# Recognition of a DUF411 domain-containing protein by a minibinder

The target, a DUF411 domain-containing protein from Hyphomicrobiales: MNWRQLLLSSAMVALSASAALAQTVEVFKDANCGCCGGWIAHMRQNGFTVAAANVTPERMDQIKAKAGLTEDTSSCHTAFIGGYFVEGHVPAQDVIRLLAERPDAMGLTAPGMPLGSPGMDGAGVEPYEVLLVLDGGRTEVFASH

The starting binder, 63 residues long: DEEVDGEYTLDPEFDVDTYFAFFFKYRELDKEARANGFDAASLAKVRAVYRASMAFFRKHLRQ

Predicted starting complex, target first:
């Protein structure tokens, strides 16, 4: 077996994988948020690059307000991708569908920390909804889990 | 782009207003491009400009 052939094959695969990672999720979170880390890992496993900024609670409130989030649509972390917010433990597949469909909306939210959502492993499983947040703050069900 | 796989503390001087001005402008540009029937290659260019702008902001957020 030729080591040069193995290295070239590995390099080609790595380059292809890097080219597929075209989108970055901008995450704002509290430094002590453990479940946020689980969600970030989930997004990375599904082909996203993640830039995670630790912010103070006061700065987090500013960011959520500027994004158009309200008390009813908020969660533990706030992320941005492709011109949308992604609030809380939203599955990567819903983010992928959001970016494919690009509805006239502000973003997605999974309010709270639903058991069984990405980053909430080991706590059980409960049904939950991912909501599409429209201009003006109205919501529609985007996905049911 | 190697800087995007990390965790960092947001610069206290980070200009939230400027960040969201770019964010909302991009959303409007992408919506307008789709409404004008831009093909996938043209839309990819709009989206690449946004990603480059966000990469620039990330470099400043770590200082």
């Amino acid at each position: 077996m030729n080591w040069r052939q193995l290295l070239l094959s590995s390099a080609m695969v790595a380059l292809s994988a890097s080219a597929a990672l075209a989108q970055t999720v901008e995450v704002f979170k509290d430094a002590n948020c453990g479940c946020c880390g689980g969600w970030i890992a989930h997004m990375r496993q599904n082909g996203f690059t993640v830039a995670a900024a630790n912010v103070t609670p006061e700065r987090m409130d500013q960011i959520k307000a500027k994004a158009g989030l309200t008390e009813d649509t908020s969660s533990c972390h706030t992320a941005f991708i492709g011109g949308y917010f992604v609030e809380g433990h939203v599955p990567a597949q819903d983010v992928i569908r959001l970016l494919a469909e690009r509805p006239d909306a502000m973003g997605l939210t999974a309010p709270g920390m639903p058991l069984g959502s990405p980053g909430m492993d080991g706590a059980g499983v409960e049904p939950y909804e991912v909501l599409l947040v429209l201009d003006g703050g109205r919501t529609e069900v985007f996905a049911s889990h | 782009d190697e800087e995007v796989d990390g965790e960092y503390t947001l610069d206290p001087e980070f200009d939230v207003d400027t960040y969201f001005a770019f964010f909302f402008k991009y959303r409007e540009l992408d919506k307008e491009a789709r409404a004008n029937g831009f093909d996938a290659a043209s839309l990819a260019k709009v989206r690449a400009v946004y990603r480059a702008s966000m990469a620039f902001f990330r470099k400043h957020l770590r200082q």

## The site

The binder lays a strand, residues 6 to 10, alongside the target strand bearing A52 and N54. Its first helix rests F20 and F23 on a largely nonpolar surface that includes target I63, A67, F80 and Y84, and forms salt bridges with target K66, R102 and D104. Its second helix reaches target T24 and E26.

All structures and outcomes here are computed rather than measured, and the predictions may be mistaken. Each round alters the current lead, the best design so far, and is judged against it. Target residues are labelled as such; all others belong to the binder.

## The strand and the first helix

Round 1 brings E7->Q, Y8->I and F14->R, and modelling says they weaken the interface. The variant has no reliable placement on the target, so only the old contacts offer clues. Glutamine cannot keep the salt bridge from E7 to target K29, and isoleucine offers less surface than Y8 lays over target A51, A52 and A53. R14 would also put a positive charge near target R59. Any of these could contribute.

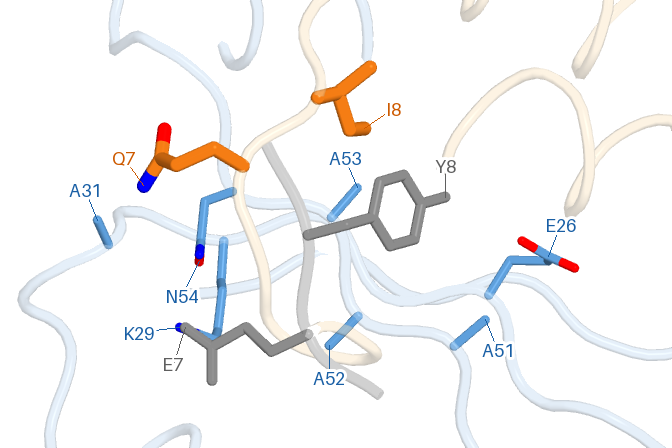
Y8->I and E7->Q laid onto the earlier pose near target K29 and A51 to N54, with old side chains gray, new ones orange and target residues blue. In every panel, a dashed line is a polar contact in that particular model; only those that persist from model to model count as bonds in the text.

For the F14->D, F23->H and R27->L variant of round 2, the forecast is poorer binding. Its pose is uncertain. In the current lead, F23 lies against target F80, G83 and Y84, a surface that probably suits the smaller, more polar histidine less well. F14 bonds to target R59 through its backbone and R27 only grazes the target, but neither can be excluded as a cause.

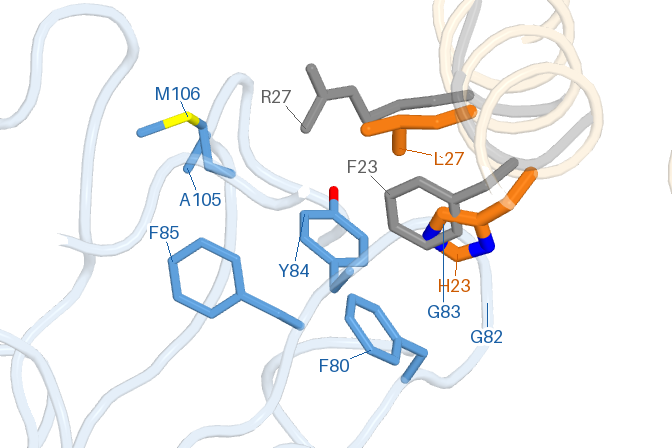
F23->H and R27->L laid onto the earlier pose, with target F80, G83, Y84 and M106.

Against the target, the round 3 variant, F20->W, D30->E and R34->K, is predicted to perform worse than the current lead. No dependable complex emerges. F20 nestles among target I63, K66, A67 and F80, where tryptophan may be too bulky. The other changes keep their charges but alter the reach of two residues that meet target R102.

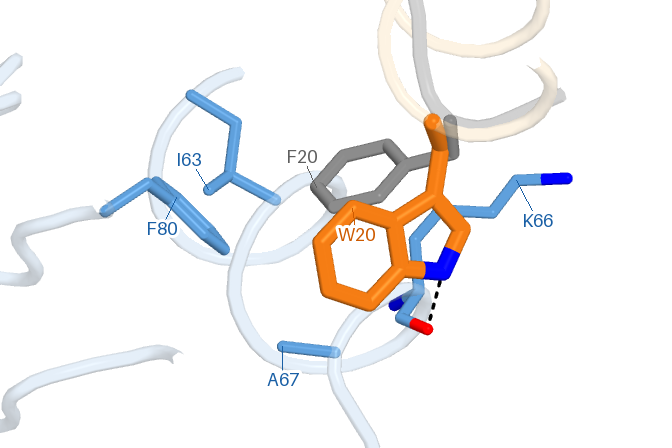
F20->W among target I63, K66, A67 and F80.

## The second helix and the strand edge

Adding R58->N in round 4 should make little difference to binding. Arginine touches target T24 and A51 and pairs with target E26; asparagine only rests against that glutamate. The binder shifts, E7 loses its bonds to target K29 and N54, and backbone hydrogen bonds appear from G6 to target N54 and from D11 to target R59. These gains may offset the losses.

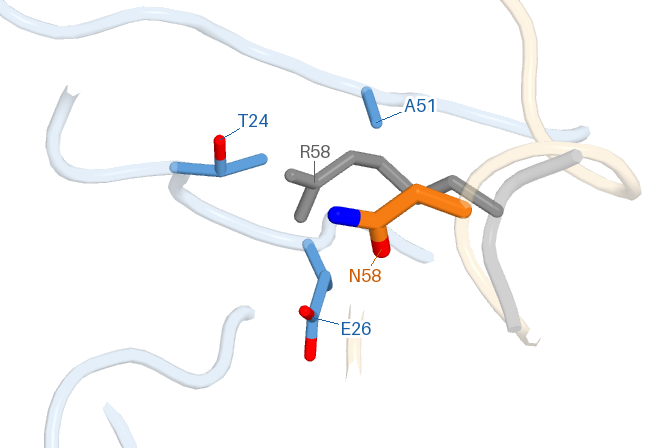
R58->N near target T24, E26 and A51, with the old binder laid onto the new pose.

With G6->W, Y26->N and D30->Q in place in round 5, predicted binding is weaker than for the current lead. The binder's position cannot be established. G6 makes a backbone hydrogen bond with target A52, and a large ring could obstruct that close approach. Asparagine also shrinks the cover Y26 gives target G82 and G83, while glutamine removes the charge that pairs D30 with target R102.

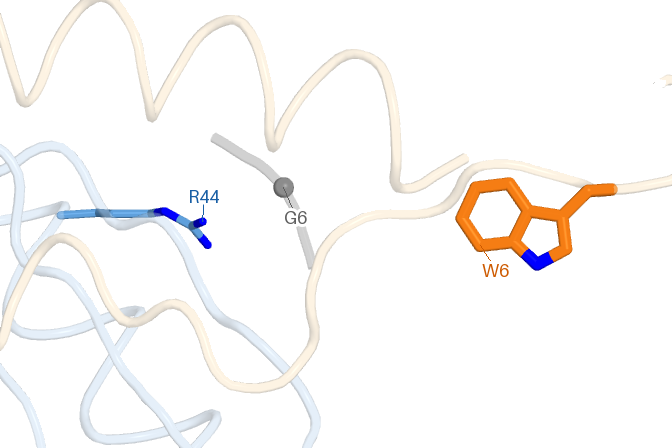
G6->W laid onto the earlier pose beside target R44.

Round 6 combines E7->K, L10->F and R51->K, which the calculation says weaken the interface. There is no trustworthy pose to inspect. Lysine at position 7 would face target K29 with a like charge, and phenylalanine may crowd the space L10 fills among target F28, A53, V55 and R59. R51 has little contact to lose.

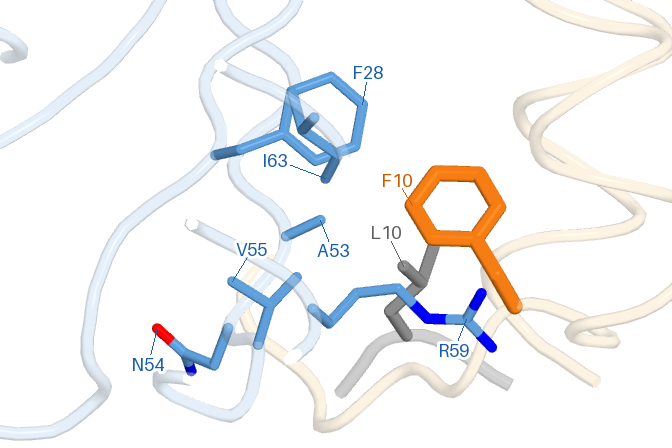
L10->F laid onto the earlier pose, with target F28, A53, V55 and R59.

For round 7's V4->I, F14->S and R27->E, the prediction is much poorer binding, with no convincing docked arrangement. The old contacts explain little: V4 and R27 only brush the target, and F14 bonds through its backbone. One possibility is that a glutamate at position 27 is repelled by nearby target D135.

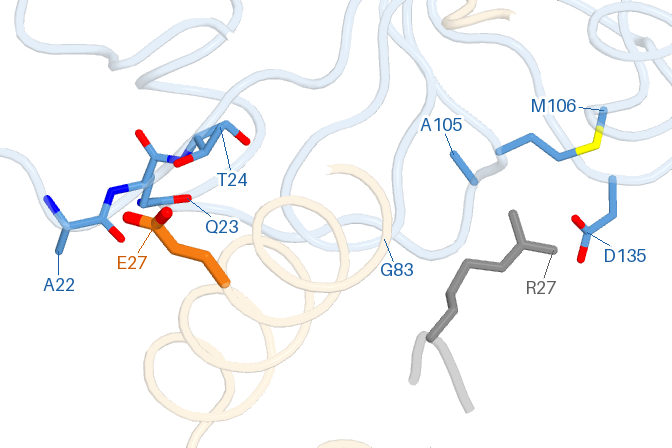
R27->E laid onto the earlier pose, with target G83, A105, M106 and D135.

The R58->E variant of round 8 is expected to perform on par with the current lead. Glutamate trades the salt bridge with target E26 for a like-charge neighbor, but hydrogen-bonds to target T24. As the pose adjusts, Y19 bonds to target E26 and Y8 loses its hold on target A51 and A52. Since both neutral and reversed charges are tolerated, the R58 salt bridge appears dispensable. The design keeps R58.

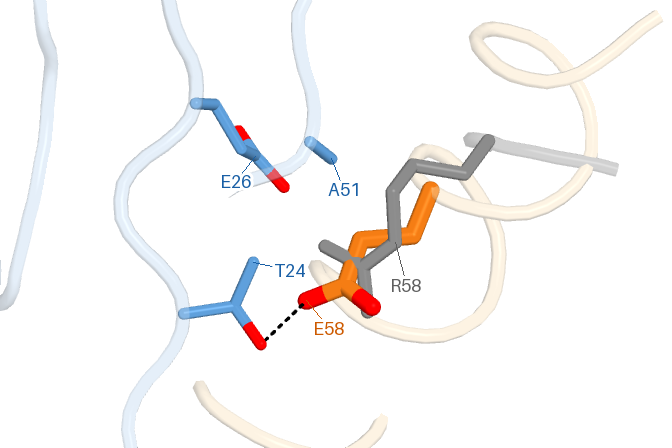
R58->E beside target T24, E26 and A51.

Adding E7->D, T9->E and M54->R in round 9 should make binding much tighter. Where threonine hardly reaches target N54, E9 lies against it and forms a hydrogen bond. R54 turns methionine's glancing contact with target E26 into a salt bridge and also touches target T24. The shorter D7 leaves target K29 and N54 to pair with target R44. Elsewhere, F14 settles onto target F28.

Two marginal positions thus acquire complementary polar partners, a plausible source of the gain, though no single change can take the credit. All three carry forward in the new lead.

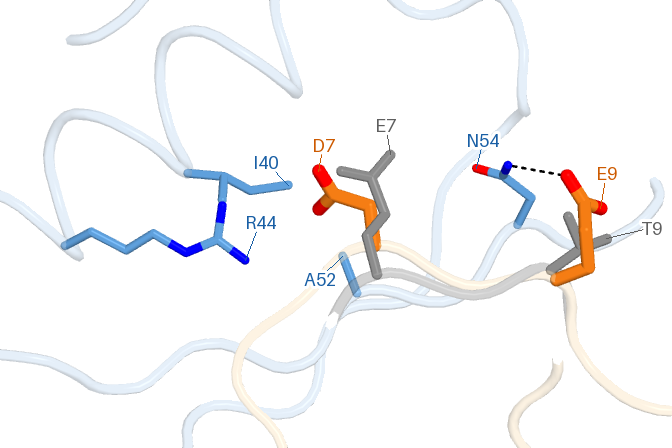
E7->D and T9->E near target R44, A52 and N54, with the old binder laid onto the new pose.

## The aromatic contacts and their surroundings

With G6->H, P12->D and F57->L in place in round 10, computed binding is far weaker than for the current lead. G6 makes backbone hydrogen bonds with target R44, V50 and A52, whereas histidine merely skims them. D12 loses proline's backbone bond to target R59, and L57 gives up the contact F57 has with target E26 and F28. L10 also loses its backbone bond to target N54. Disrupted strand pairing and lost aromatic packing probably both matter.

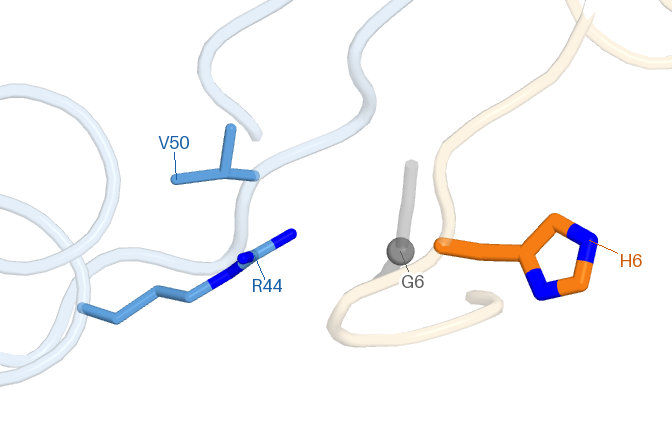
G6->H beside target R44 and V50.

In round 11, modelling says R47->L leaves the interface intact. Neither side chain makes lasting contact with the target. R47 sits near the like-charged target R102 in the starting design, but that contact is already absent from the current lead, so there is probably no repulsion left to relieve. The change is not kept.

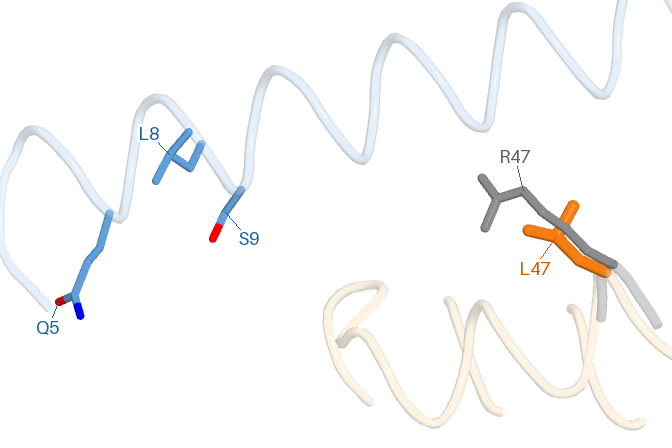
R47->L, with target Q5, L8 and S9.

For the P12->F, F23->V and F57->Y variant of round 12, the outlook is much worse predicted binding. No pose can be assigned with confidence. Valine is nonpolar but probably too short to cover target F80, G83 and Y84 as F23 does. Replacing proline may loosen the loop at target R59, and tyrosine adds a hydroxyl that must be accommodated near target E26 and F28.

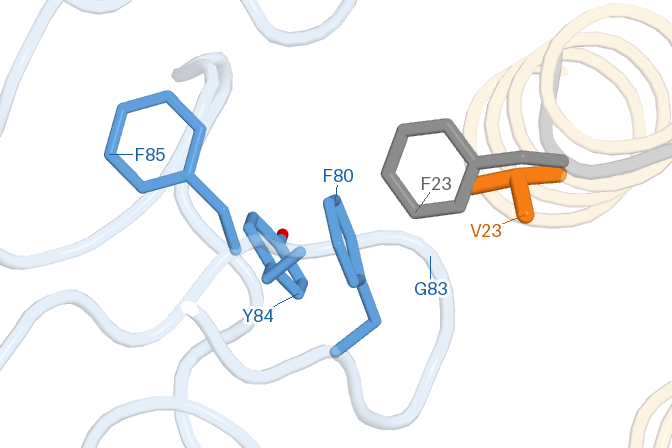
F23->V with target F80, G83, Y84 and F85.

The F23->N variant of round 13 is predicted to perform far worse than the current lead. Asparagine scarcely reaches target F80 and G83 and loses target Y84 altogether. The binder shifts, and even the distant D5 and Y8 lose hydrogen bonds to the backbone of target V50 and A52. Because this change stands alone, it is direct evidence that position 23 matters. A broad nonpolar ring seems to anchor the pose, consistent with the histidine and valine variants.

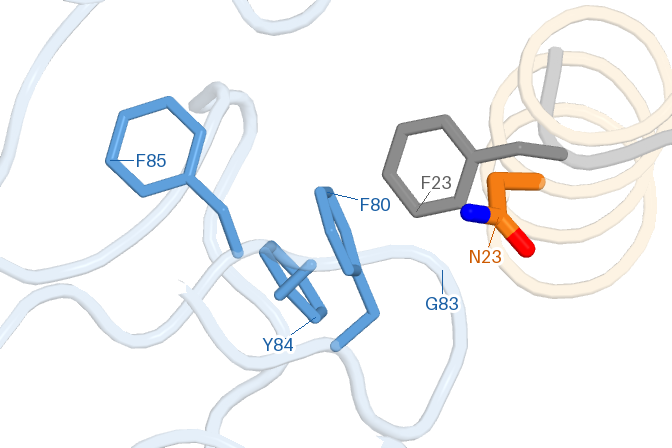
F23->N with target F80, G83, Y84 and F85.

Adding L43->V in round 14 should leave binding about where it is. Neither residue engages the target persistently, so shortening this second-helix side chain removes no evident interaction. L43 stays.

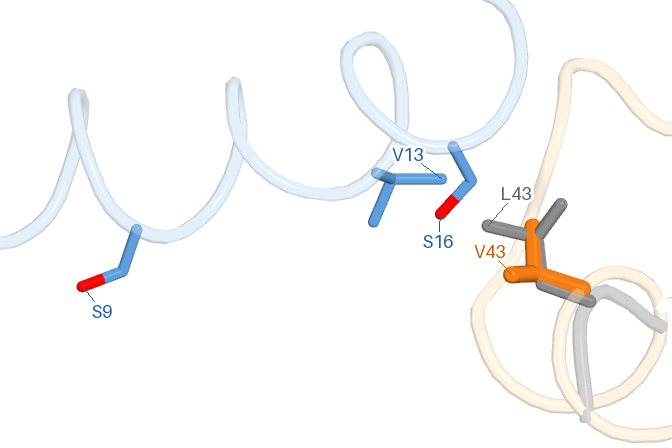
L43->V, with target S9, V13 and S16.

With round 15's V16->I, R51->A and R54->H in place, binding is expected to be far weaker than for the current lead. I16 keeps valine's contacts with target R59 and I63 but loses target Q62, and position 51 remains off the interface. Histidine, shorter than arginine and mostly neutral, reduces the salt bridge with target E26 to a hydrogen bond and leaves target T24. The pose moves, costing Y8 a backbone bond and returning R47 to target R102. The lost charge pair is a reasonable suspect, but is not tested alone.

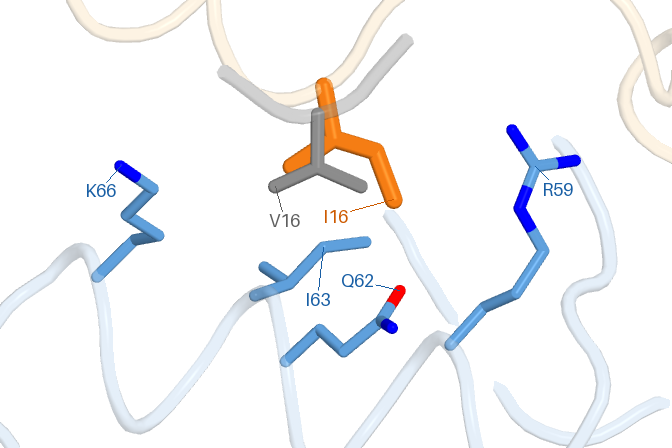
V16->I among target R59, Q62, I63 and K66.

## The loops and the neighboring strand

Round 16 makes the single change V4->I, and the calculation says it strengthens the interface. Valine only grazes target V50 and A51; isoleucine, one carbon larger, sits against target T24 and A51 and probably fills a small gap. Farther away, Y26 meets target Q23 and R27 forms a salt bridge with target D135. This variant becomes the current lead. The same change appears in round 7, on an earlier design, which suggests that its companions there caused that loss.

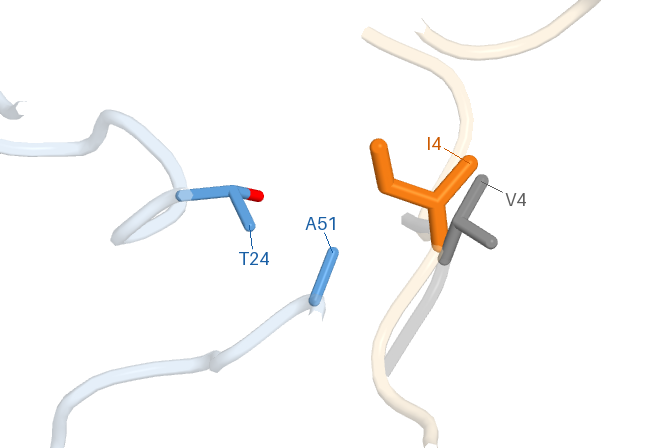
V4->I beside target T24 and A51.

For L10->Q, R34->M and F57->G in round 17, the forecast is much poorer binding, and the pose is left unresolved. Glutamine puts a polar amide where L10 meets the nonpolar target F28, A53 and V55. Glycine removes the F57 ring from target E26 and F28 and may destabilize the second helix. Any relief from removing R34's like charge near target R102 is apparently outweighed.

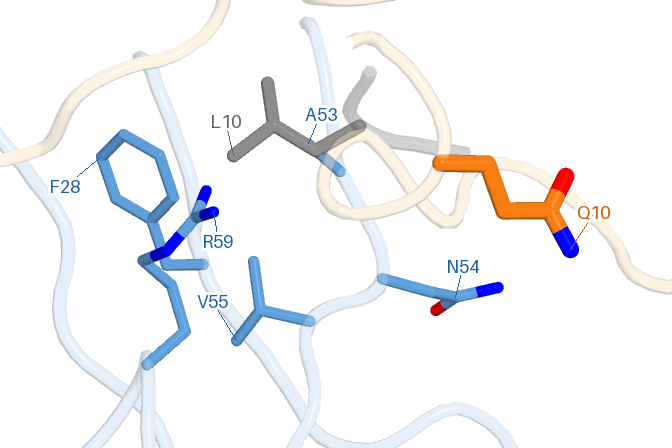
L10->Q laid onto the earlier pose, with target F28, A53, V55 and R59.

The E13->D variant of round 18 is predicted to perform on par with the current lead. This loop position keeps its charge and has no stable target partner in either form. A contact appears between F38 and target S16 without evident benefit, and E13 is retained.

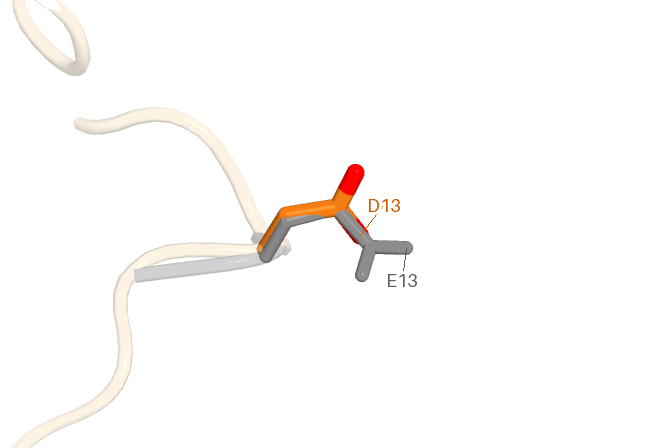
E13->D, with no target residue close enough to be drawn.

Adding D7->E, F38->N and H60->Y in round 19 should make binding tighter. The longer E7 leaves target R44 and regains its salt bridge with target K29 and hydrogen bond to target N54, now alongside E9. N38 only brushes target M12 and S16, where F38 has no lasting contact, and position 60 stays off the interface. Elsewhere, F24 reaches target M106 and F57 reaches target A53. The contacts point most clearly to E7, although its effect is not isolated. All three changes are kept.

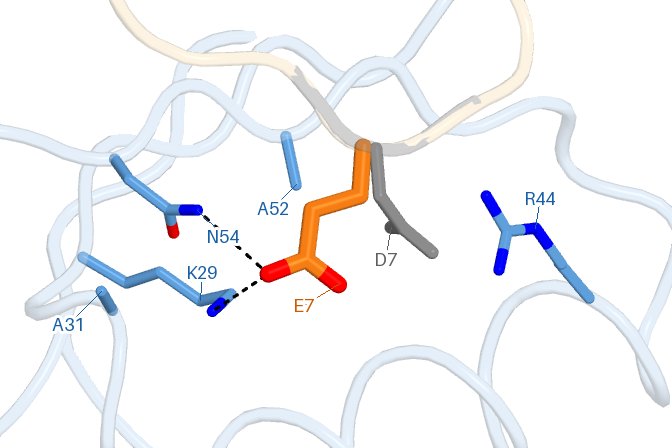
D7->E with target K29, R44, A52 and N54.

## What this target wants

The round 19 design is the best overall, with a confidently modelled interface and far stronger predicted binding than the start. Its net changes are V4->I, T9->E, F38->N, M54->R and H60->Y.

Its sequence: DEEIDGEYELDPEFDVDTYFAFFFKYRELDKEARANGNDAASLAKVRAVYRASRAFFRKYLRQ

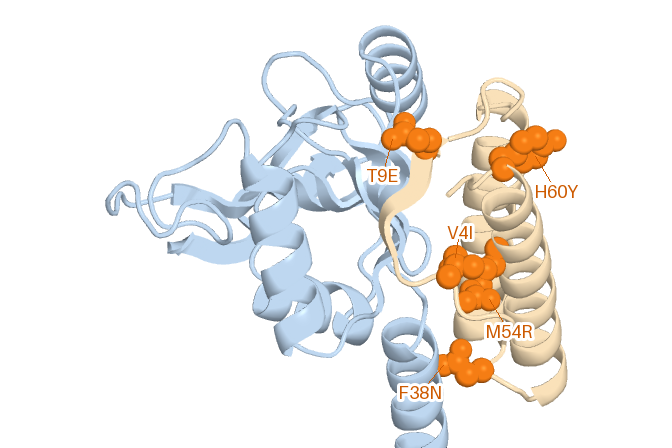
The whole final complex, with the target pale blue, the binder pale orange and side chains that differ from the start as orange spheres.

The predictions favor a strand whose backbone pairs with target V50, A52 and N54, with glycine at position 6 and leucine at 10. Beside it, they favor isoleucine at 4 against target T24 and A51, an acid at 5 for target R44, and glutamates at 7 and 9 around target K29 and N54.

They also favor phenylalanine at 23 over target F80, G83 and Y84. This and I4 are the preferences established by single changes; the rest are inferred from combinations and contacts. F20 covers target I63 and F80, while F14, Y19 and F57 gather on target F28. Around these rings, D17, D30 and K31 complement target K66, R102 and D104. R54 arrives with a large predicted gain, though its salt bridge is not among the final contacts.

The predictions argue against a small or polar residue at 23 and, less directly, against bulk at 6, polarity at 10, loss of the ring at 57, and like charges facing target K29 or D135. Positions 13, 43, 47 and 58 tolerate the changes tried but gain nothing from them.